The site posed a mixed problem: a patch of nonpolar side chains on a helix, ringed by basic residues, next to a strand that begins with an acidic residue and a polar one. A binder had to bury grease against the first part without putting the wrong charge beside the second, and still satisfy the polar strand. The target was OLC1v1023494C1, a protein from the plant Oldenlandia corymbosa, and the binder was a nanobody. Every structure and binding effect below was computed; plausible as they may be, none was measured.

Target sequence: MRQKVVIKVVSMSDHKTRKKALKTVVSCFGVDSIALQGESKDKIEVIGEGMDAVTITKSLRKNVGHAEIVNLGPVD

Starting nanobody sequence: QVQLQESGGGLVQAGGSLRLSCAASGGTISTYSMGWFRQAPGKEREFVAASSSSGGSTYYADSVRGRFTISRDNAKNTVYLEMNSLKPEDTAVYYCAAAVVPGGGISHPLVIDFWGQGTQVTVSS

Predicted structure:
């Protein structure tokens, strides 16, 4: 079943940080697509199957900076 | 390192079909997630379709789902985009894209590592 995870990441206004965050997420298992959300484009919407939202968030914290899951659920 | 060259673009009437090709050199497409993006005048480059490097999964933008088909021929080192039921809204420069990522989730331009030069597709009403 496909899932949607929305993760807020710090410093996303910085172009290099934004690129690194997106590359980090798409390199995780099960990721089918990504998009930026929010007025400041500081949230990454991640859609996929078999994803581990905690692992994705940990990878973002390791490679980029503070990251937190703000939404998690099935795709409608 | 890998270089991508699109071909097959042109002028077609609405309802028509085109097949785009993307020939790769300097690298093997089996090691990349491959995709197509497009850019209409005055708009940002947008995702169209992707094929995972693991060779099984394909992904499409909602606007083209059911009309476009991405495929690859690893022996010819080539990626294709079959475009059917074309609409004037599909008019754009189409770009072949490659990314060094394990999955096929290359739906954002910032994750792309290599771009082709682009081929123009014009759909007349």

Residues were numbered sequentially along each chain. On the target, the helix offered His15, Arg18, Lys19, Leu22, Lys23, Val26 and Ser27; Val31 sat in a loop, and Asp32, Ser33, Ile34 and Leu36 lay on strands. The starting binder, the first incumbent, leaned mainly on its CDR3. There Leu110 and Val111 covered the helix, His108 touched Leu22 and Ile34, Asp113 formed a salt bridge with Lys23, and Ser107 met the strand. From CDR2, Tyr59 hydrogen-bonded to Asp32.

## Design 1: Ser107 to Val

Predicted binding change for Ser107 to Val: a large decrease. The incumbent stayed. Binder Ser107, in CDR3, had rested on target Ser33 while its side chain hydrogen-bonded to the backbone of Ile34. With Val there, the model settled on no pose reliable enough to read contacts from. Val is close to Ser in size but has no hydroxyl, so the likely cost was that hydrogen bond.

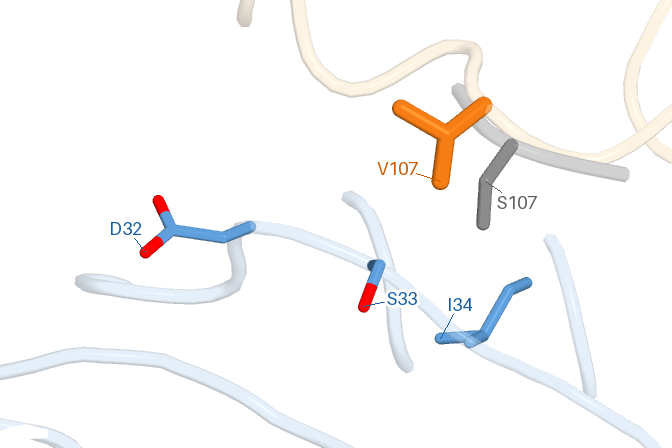
Ser107 to Val in close-up, with the old side chain gray, the new one orange, and target residues Asp32, Ser33 and Ile34 blue. Only one of the repeated predictions is pictured each time, with dashes for its possible hydrogen bonds; the text counts only contacts that most of the models share.

## Design 2: Gly105 to Arg and Ser107 to Thr

Judged against the incumbent, Gly105 to Arg together with Ser107 to Thr conferred diminished predicted binding to the target, by a plain margin. The incumbent was kept. Gly105, in CDR3, had shared a backbone-to-backbone hydrogen bond with target Val31, and Ser107 had its contacts with Ser33 and Ile34. Neither replacement could be placed dependably. Thr keeps a hydroxyl, while Arg brings far more bulk than Gly, so crowding is a possible reason, but the pair was never separated.

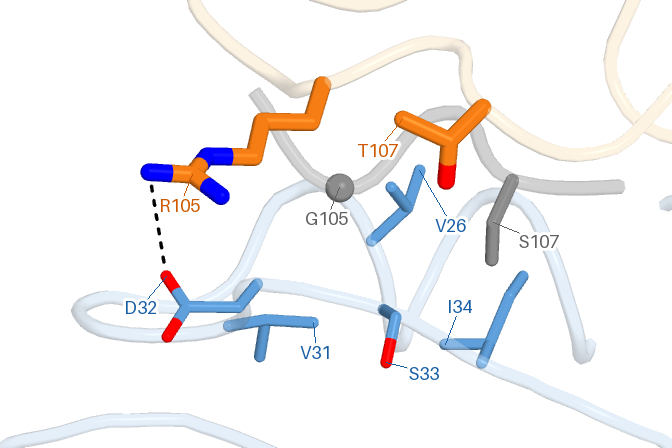
Gly105 to Arg and Ser107 to Thr, shown with target residues Val26, Val31, Asp32, Ser33 and Ile34.

## Design 3: Gly105 to Met and Leu110 to Lys

Gly105 to Met with Leu110 to Lys, compared with the incumbent, was predicted to reduce affinity for the target, and by a large amount. The incumbent stood. Leu110, in CDR3, had packed against target His15, Arg18 and Leu22; Gly105 had its backbone bond to Val31. The new interface was not resolved with confidence. Lys would set a positive charge near Arg18 where a nonpolar side chain had been, which probably hurt, though Met105 may have contributed.

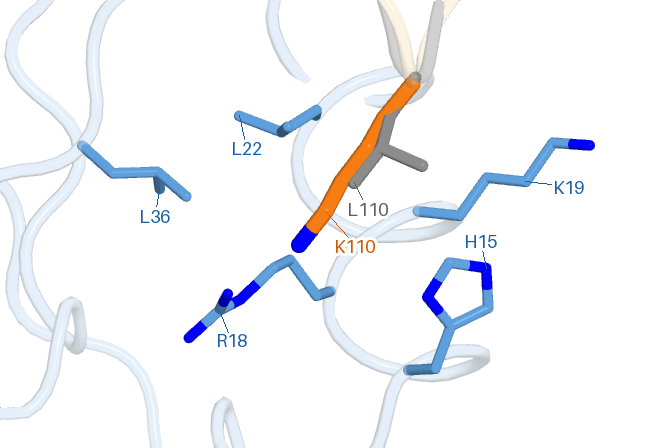
Leu110 to Lys, laid onto the earlier design's pose, with target residues His15, Arg18, Lys19, Leu22 and Leu36.

## Design 4: Val111 to Met

Val111 to Met rendered the binder much less potent, by prediction, at binding the target. The incumbent was retained. Val111, in CDR3, had nestled against target Leu22, Lys23 and Val26, and its backbone had hydrogen-bonded to Lys23. No trustworthy placement emerged for Met. Both side chains are nonpolar, so lost greasiness is an unlikely cause; Met's greater length may simply have fitted poorly.

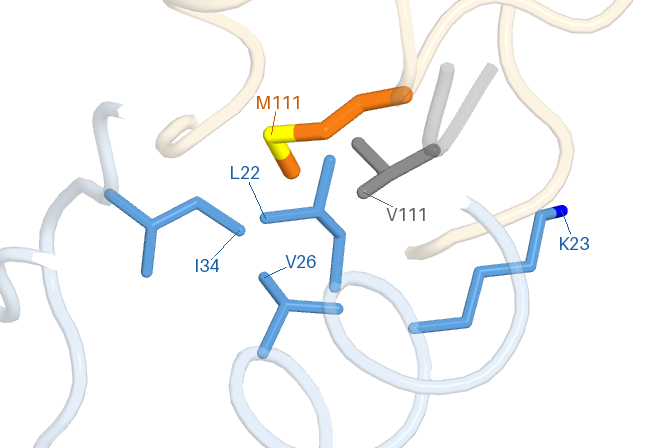
Val111 to Met, shown with target residues Leu22, Lys23, Val26 and Ile34.

## Design 5: Gly103 to Ser and Leu110 to Phe

Predicted binding change for Gly103 to Ser plus Leu110 to Phe: a large decrease. Nothing was carried forward. Gly103, in CDR3, had only grazed target Val26, whereas Leu110 had covered His15, Arg18 and Leu22. The model gave no dependable contacts for either new residue. Phe stays nonpolar but is bulkier than Leu, so size may have been the trouble at 110. The two changes were not tested apart.

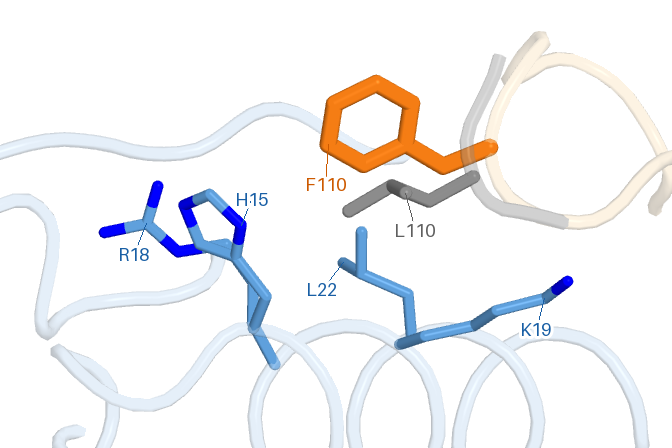
Leu110 to Phe, shown with target residues His15, Arg18, Lys19 and Leu22.

## Design 6: Tyr59 to Leu and Ile106 to Ala

Judged against the incumbent, Tyr59 to Leu combined with Ile106 to Ala conferred plainly diminished predicted binding to the target. The incumbent held. Tyr59, in CDR2, had packed on target Asp32 and hydrogen-bonded to it; Leu59 packed on Ser33 instead. Position 106, in CDR3, had no lasting target contact before or after. A Leu side chain cannot hydrogen-bond, which probably explains some of the loss, although Ala106 cannot be cleared.

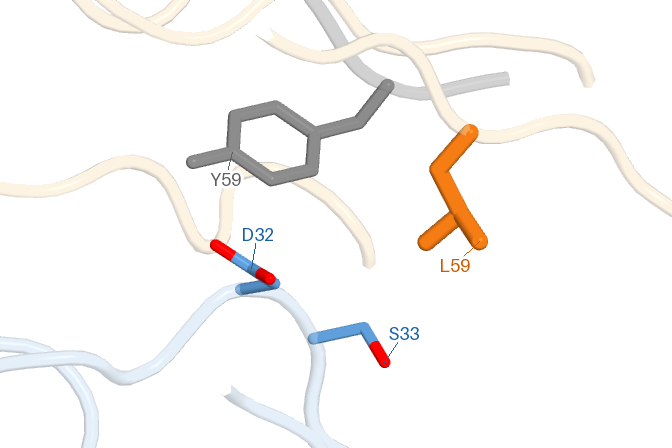
Tyr59 to Leu, shown with target residues Asp32 and Ser33.

## Design 7: Ser107 to Gly and Leu110 to Asp

Ser107 to Gly with Leu110 to Asp, compared with the incumbent, was predicted to reduce affinity for the target by a large amount. The incumbent stayed in place. Ser107 had been bonded to the backbone of target Ile34, and Leu110 had sat on His15, Arg18 and Leu22. The modelled interface could not be trusted after the swap. Gly has no side chain to make the first contact, and Asp, despite basic neighbours, gives up the nonpolar surface that faced Leu22. Either loss could have mattered.

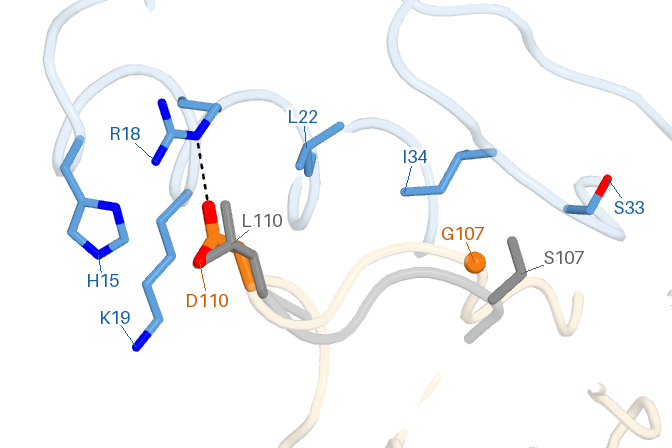
Ser107 to Gly and Leu110 to Asp, shown with target residues His15, Arg18, Lys19, Leu22, Ser33 and Ile34.

## Design 8: Thr31 to Ser and Ser57 to Arg

Thr31 to Ser together with Ser57 to Arg rendered the binder neither more nor less potent, as far as the prediction could tell, at binding the target. The incumbent was not replaced. Thr31 is in CDR1 and Ser57 in CDR2, and neither made a steady target contact before or after the changes. That absence fits the flat result: even the positive charge of Arg57 found no settled partner.

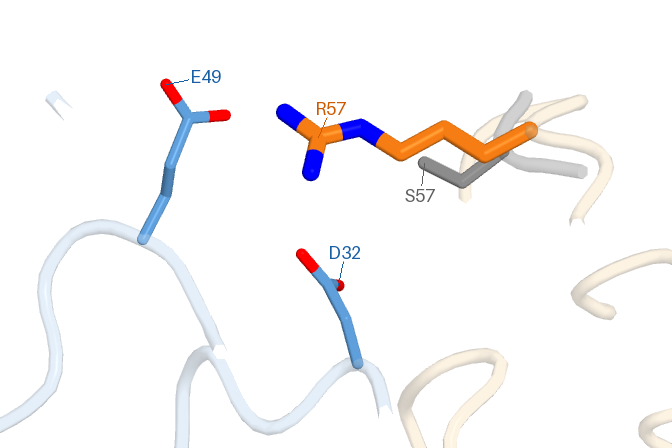
Ser57 to Arg, shown with target residues Asp32 and Glu49.

## Design 9: Ile106 to His

Predicted binding change for Ile106 to His: a plain decrease. The incumbent remained. Ile106, in CDR3, had no steady contact with the target, and His106 did no more than brush Asp32. The contacts do not explain the loss. It does show that a residue without a clear partner is not necessarily free to change.

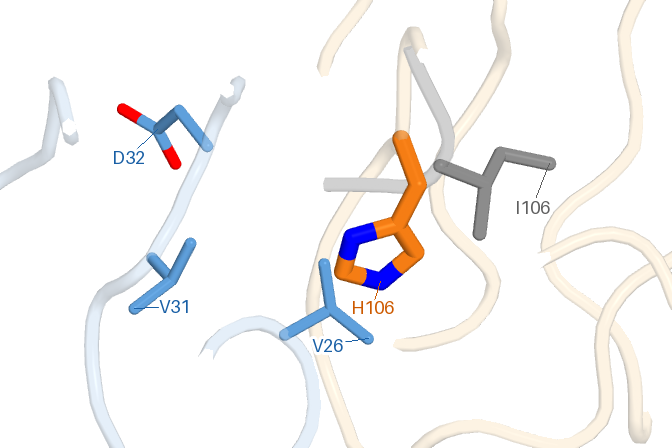
Ile106 to His, shown with target residues Val26, Val31 and Asp32.

## Design 10: Gly104 to Ala

Judged against the incumbent, Gly104 to Ala conferred improved predicted binding to the target, by a plain margin, and became the new incumbent. Position 104, in CDR3, touched target Val31 and Asp32 only lightly, with Gly and Ala alike. Elsewhere, Tyr59 gained packing on Ser33 while Pro102 lost its packing on Ser27. This exchange does not clearly account for the gain.

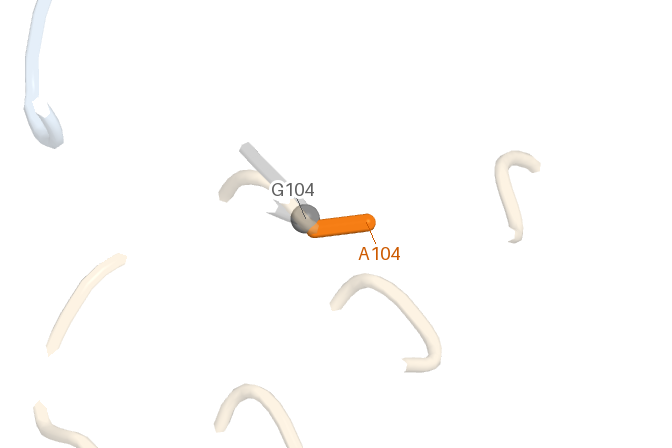
Gly104 to Ala, with no target residue close enough to be drawn.

## Design 11: Ala104 to Ile

Ala104 to Ile, compared with the incumbent, was predicted to preserve affinity for the target. Ala104 therefore stayed. The larger Ile104 packed on target Asp32, where Ala had made only slight contact, and the backbone bond between Gly105 and Val31 was seen again. More contact brought no predicted gain, perhaps because a nonpolar side chain has little to offer a charged one.

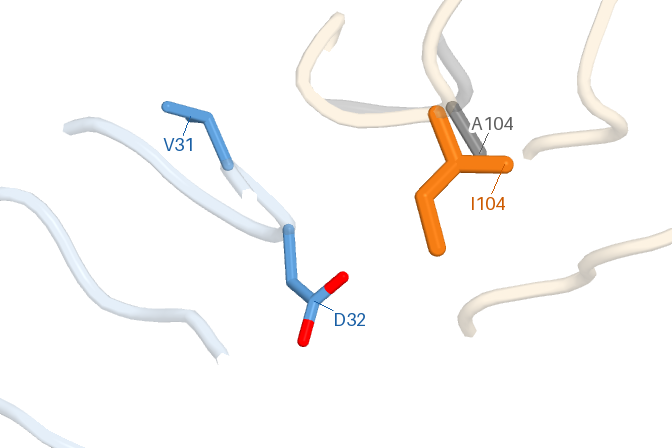
Ala104 to Ile, shown with target residues Val31 and Asp32.

## Design 12: Tyr59 to Asn and Val100 to Asp

Tyr59 to Asn with Val100 to Asp rendered the binder more potent, by prediction, at binding the target. The margin was plain, and both changes entered the incumbent. Tyr59 had been packing on target Asp32 and Ser33; Asn59 packed on Asp32 and its side chain hydrogen-bonded to that residue's backbone. Position 100, in CDR3, merely skimmed Lys23 both times. Asp's negative charge might suit that basic neighbour, but no salt bridge was seen, and the credit cannot be divided.

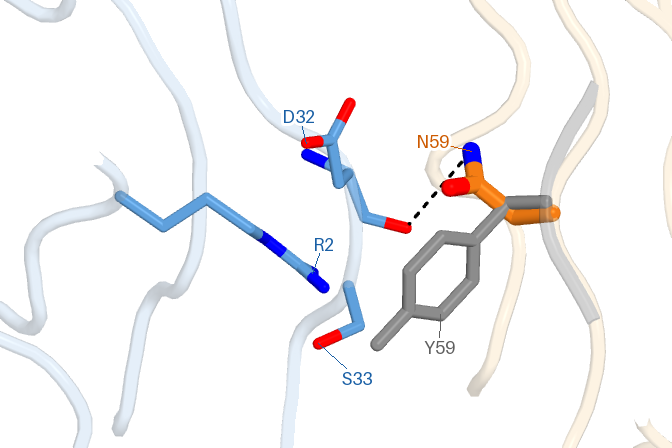
Tyr59 to Asn, shown with target residues Arg2, Asp32 and Ser33.

## Design 13: Asn59 to Leu

Predicted binding change for Asn59 to Leu: a large decrease. Asn59 was kept. Leu59 still packed on target Asp32, but the hydrogen bond to that residue's backbone was gone. Since the packing survived, the missing polar contact is the likeliest reason.

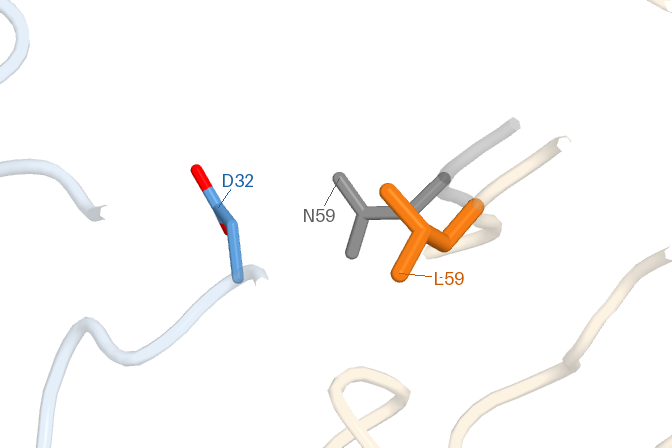
Asn59 to Leu, shown with target residue Asp32.

## Design 14: Ala104 to Gly

Judged against the incumbent, Ala104 to Gly conferred improved predicted binding to the target, again by a plain margin, and was carried forward. This undid the earlier change at 104, now with Asn59 and Asp100 present. Both residues only grazed target Asp32, so the contacts offer no explanation. The preference at 104 appeared to depend on the surrounding sequence.

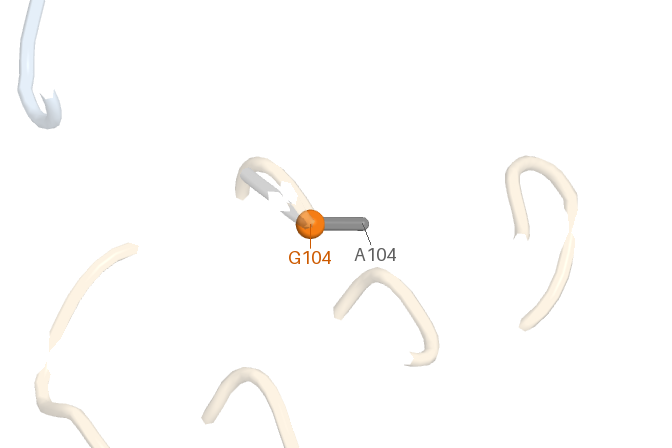
Ala104 to Gly, with no target residue close enough to be drawn.

## Design 15: Asn59 to Leu, with Gly104

Asn59 to Leu, compared with the new incumbent, was predicted to reduce affinity for the target by a large amount. Asn59 stayed. Leu59 packed on both Asp32 and Ser33 of the target, and Val101 gained packing on Lys23, yet the hydrogen bond to Asp32's backbone was lost. Extra packing evidently did not make up for it in the prediction.

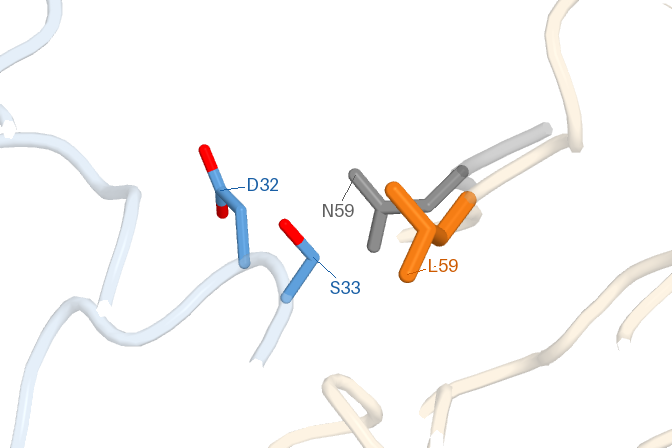
Asn59 to Leu in the Gly104 background, shown with target residues Asp32 and Ser33.

## Design 16: Gly104 to Asn

Gly104 to Asn rendered the binder plainly less potent, by prediction, at binding the target. Gly104 was retained. Asn104 made only glancing contact with target Val31 and Asp32. Val101 gained packing on Lys23, but Asn59 lost its packing on Asp32. The bulkier side chain may have disturbed that neighbouring contact.

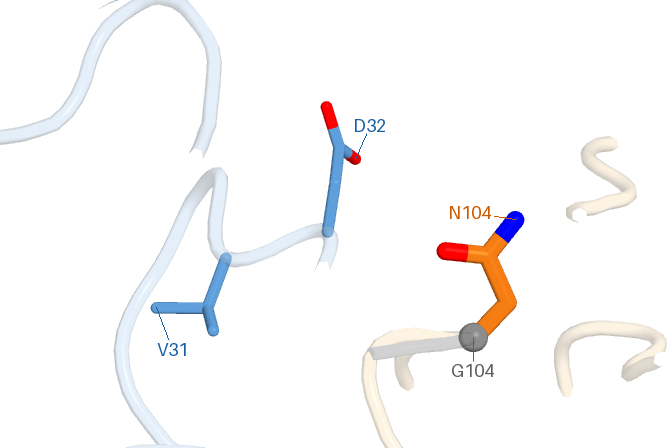
Gly104 to Asn, shown with target residues Val31 and Asp32.

## The best design and what the site wants

The best design was the incumbent left by Ala104 to Gly. It differed from the start only by Asn59 and Asp100, and its predicted binding was far better.

Best nanobody sequence: QVQLQESGGGLVQAGGSLRLSCAASGGTISTYSMGWFRQAPGKEREFVAASSSSGGSTNYADSVRGRFTISRDNAKNTVYLEMNSLKPEDTAVYYCAAADVPGGGISHPLVIDFWGQGTQVTVSS

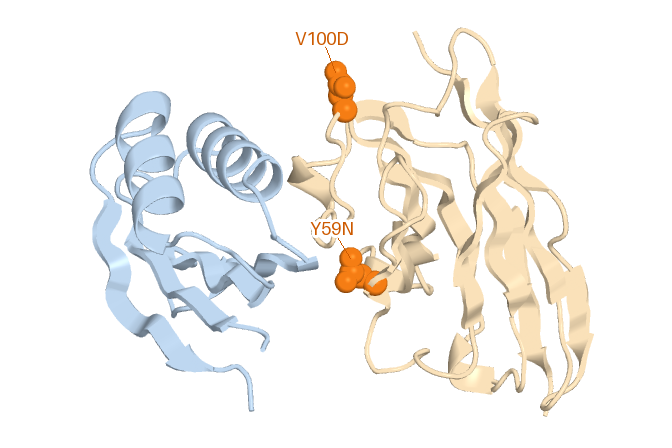
The whole final complex, target pale blue and binder pale orange, with the side chains that differ from the start as orange spheres.

For this target, the predictions favored a nonpolar CDR3 core on the helix. Leu110 covered His15, Arg18, Lys19 and Leu22; Lys, Phe and Asp there all came with large losses, though always beside a second change. Val111 filled the space by Leu22, Lys23 and Val26, and Met alone was costly. The advice is to keep these side chains nonpolar and not to enlarge them.

Facing the strand, the predictions favored small, polar side chains. Ser107 bonded to Ile34's backbone, and losing the hydroxyl to Val was costly by itself. Asn59 did the same for Asp32's backbone, and replacing it with Leu failed in two backgrounds, even where packing remained.

Gly104 is best kept in the final background, although Ala was favored earlier. Large residues at 105 are a doubtful choice, never tested alone. Ile106 deserves caution despite its lack of contacts, whereas 31 and 57 looked tolerant. Asp100 remains promising but unproven apart from Asn59. His108, against Leu22 and Ile34, and Asp113, in its salt bridge with Lys23, were never varied; their contacts alone argue for keeping them.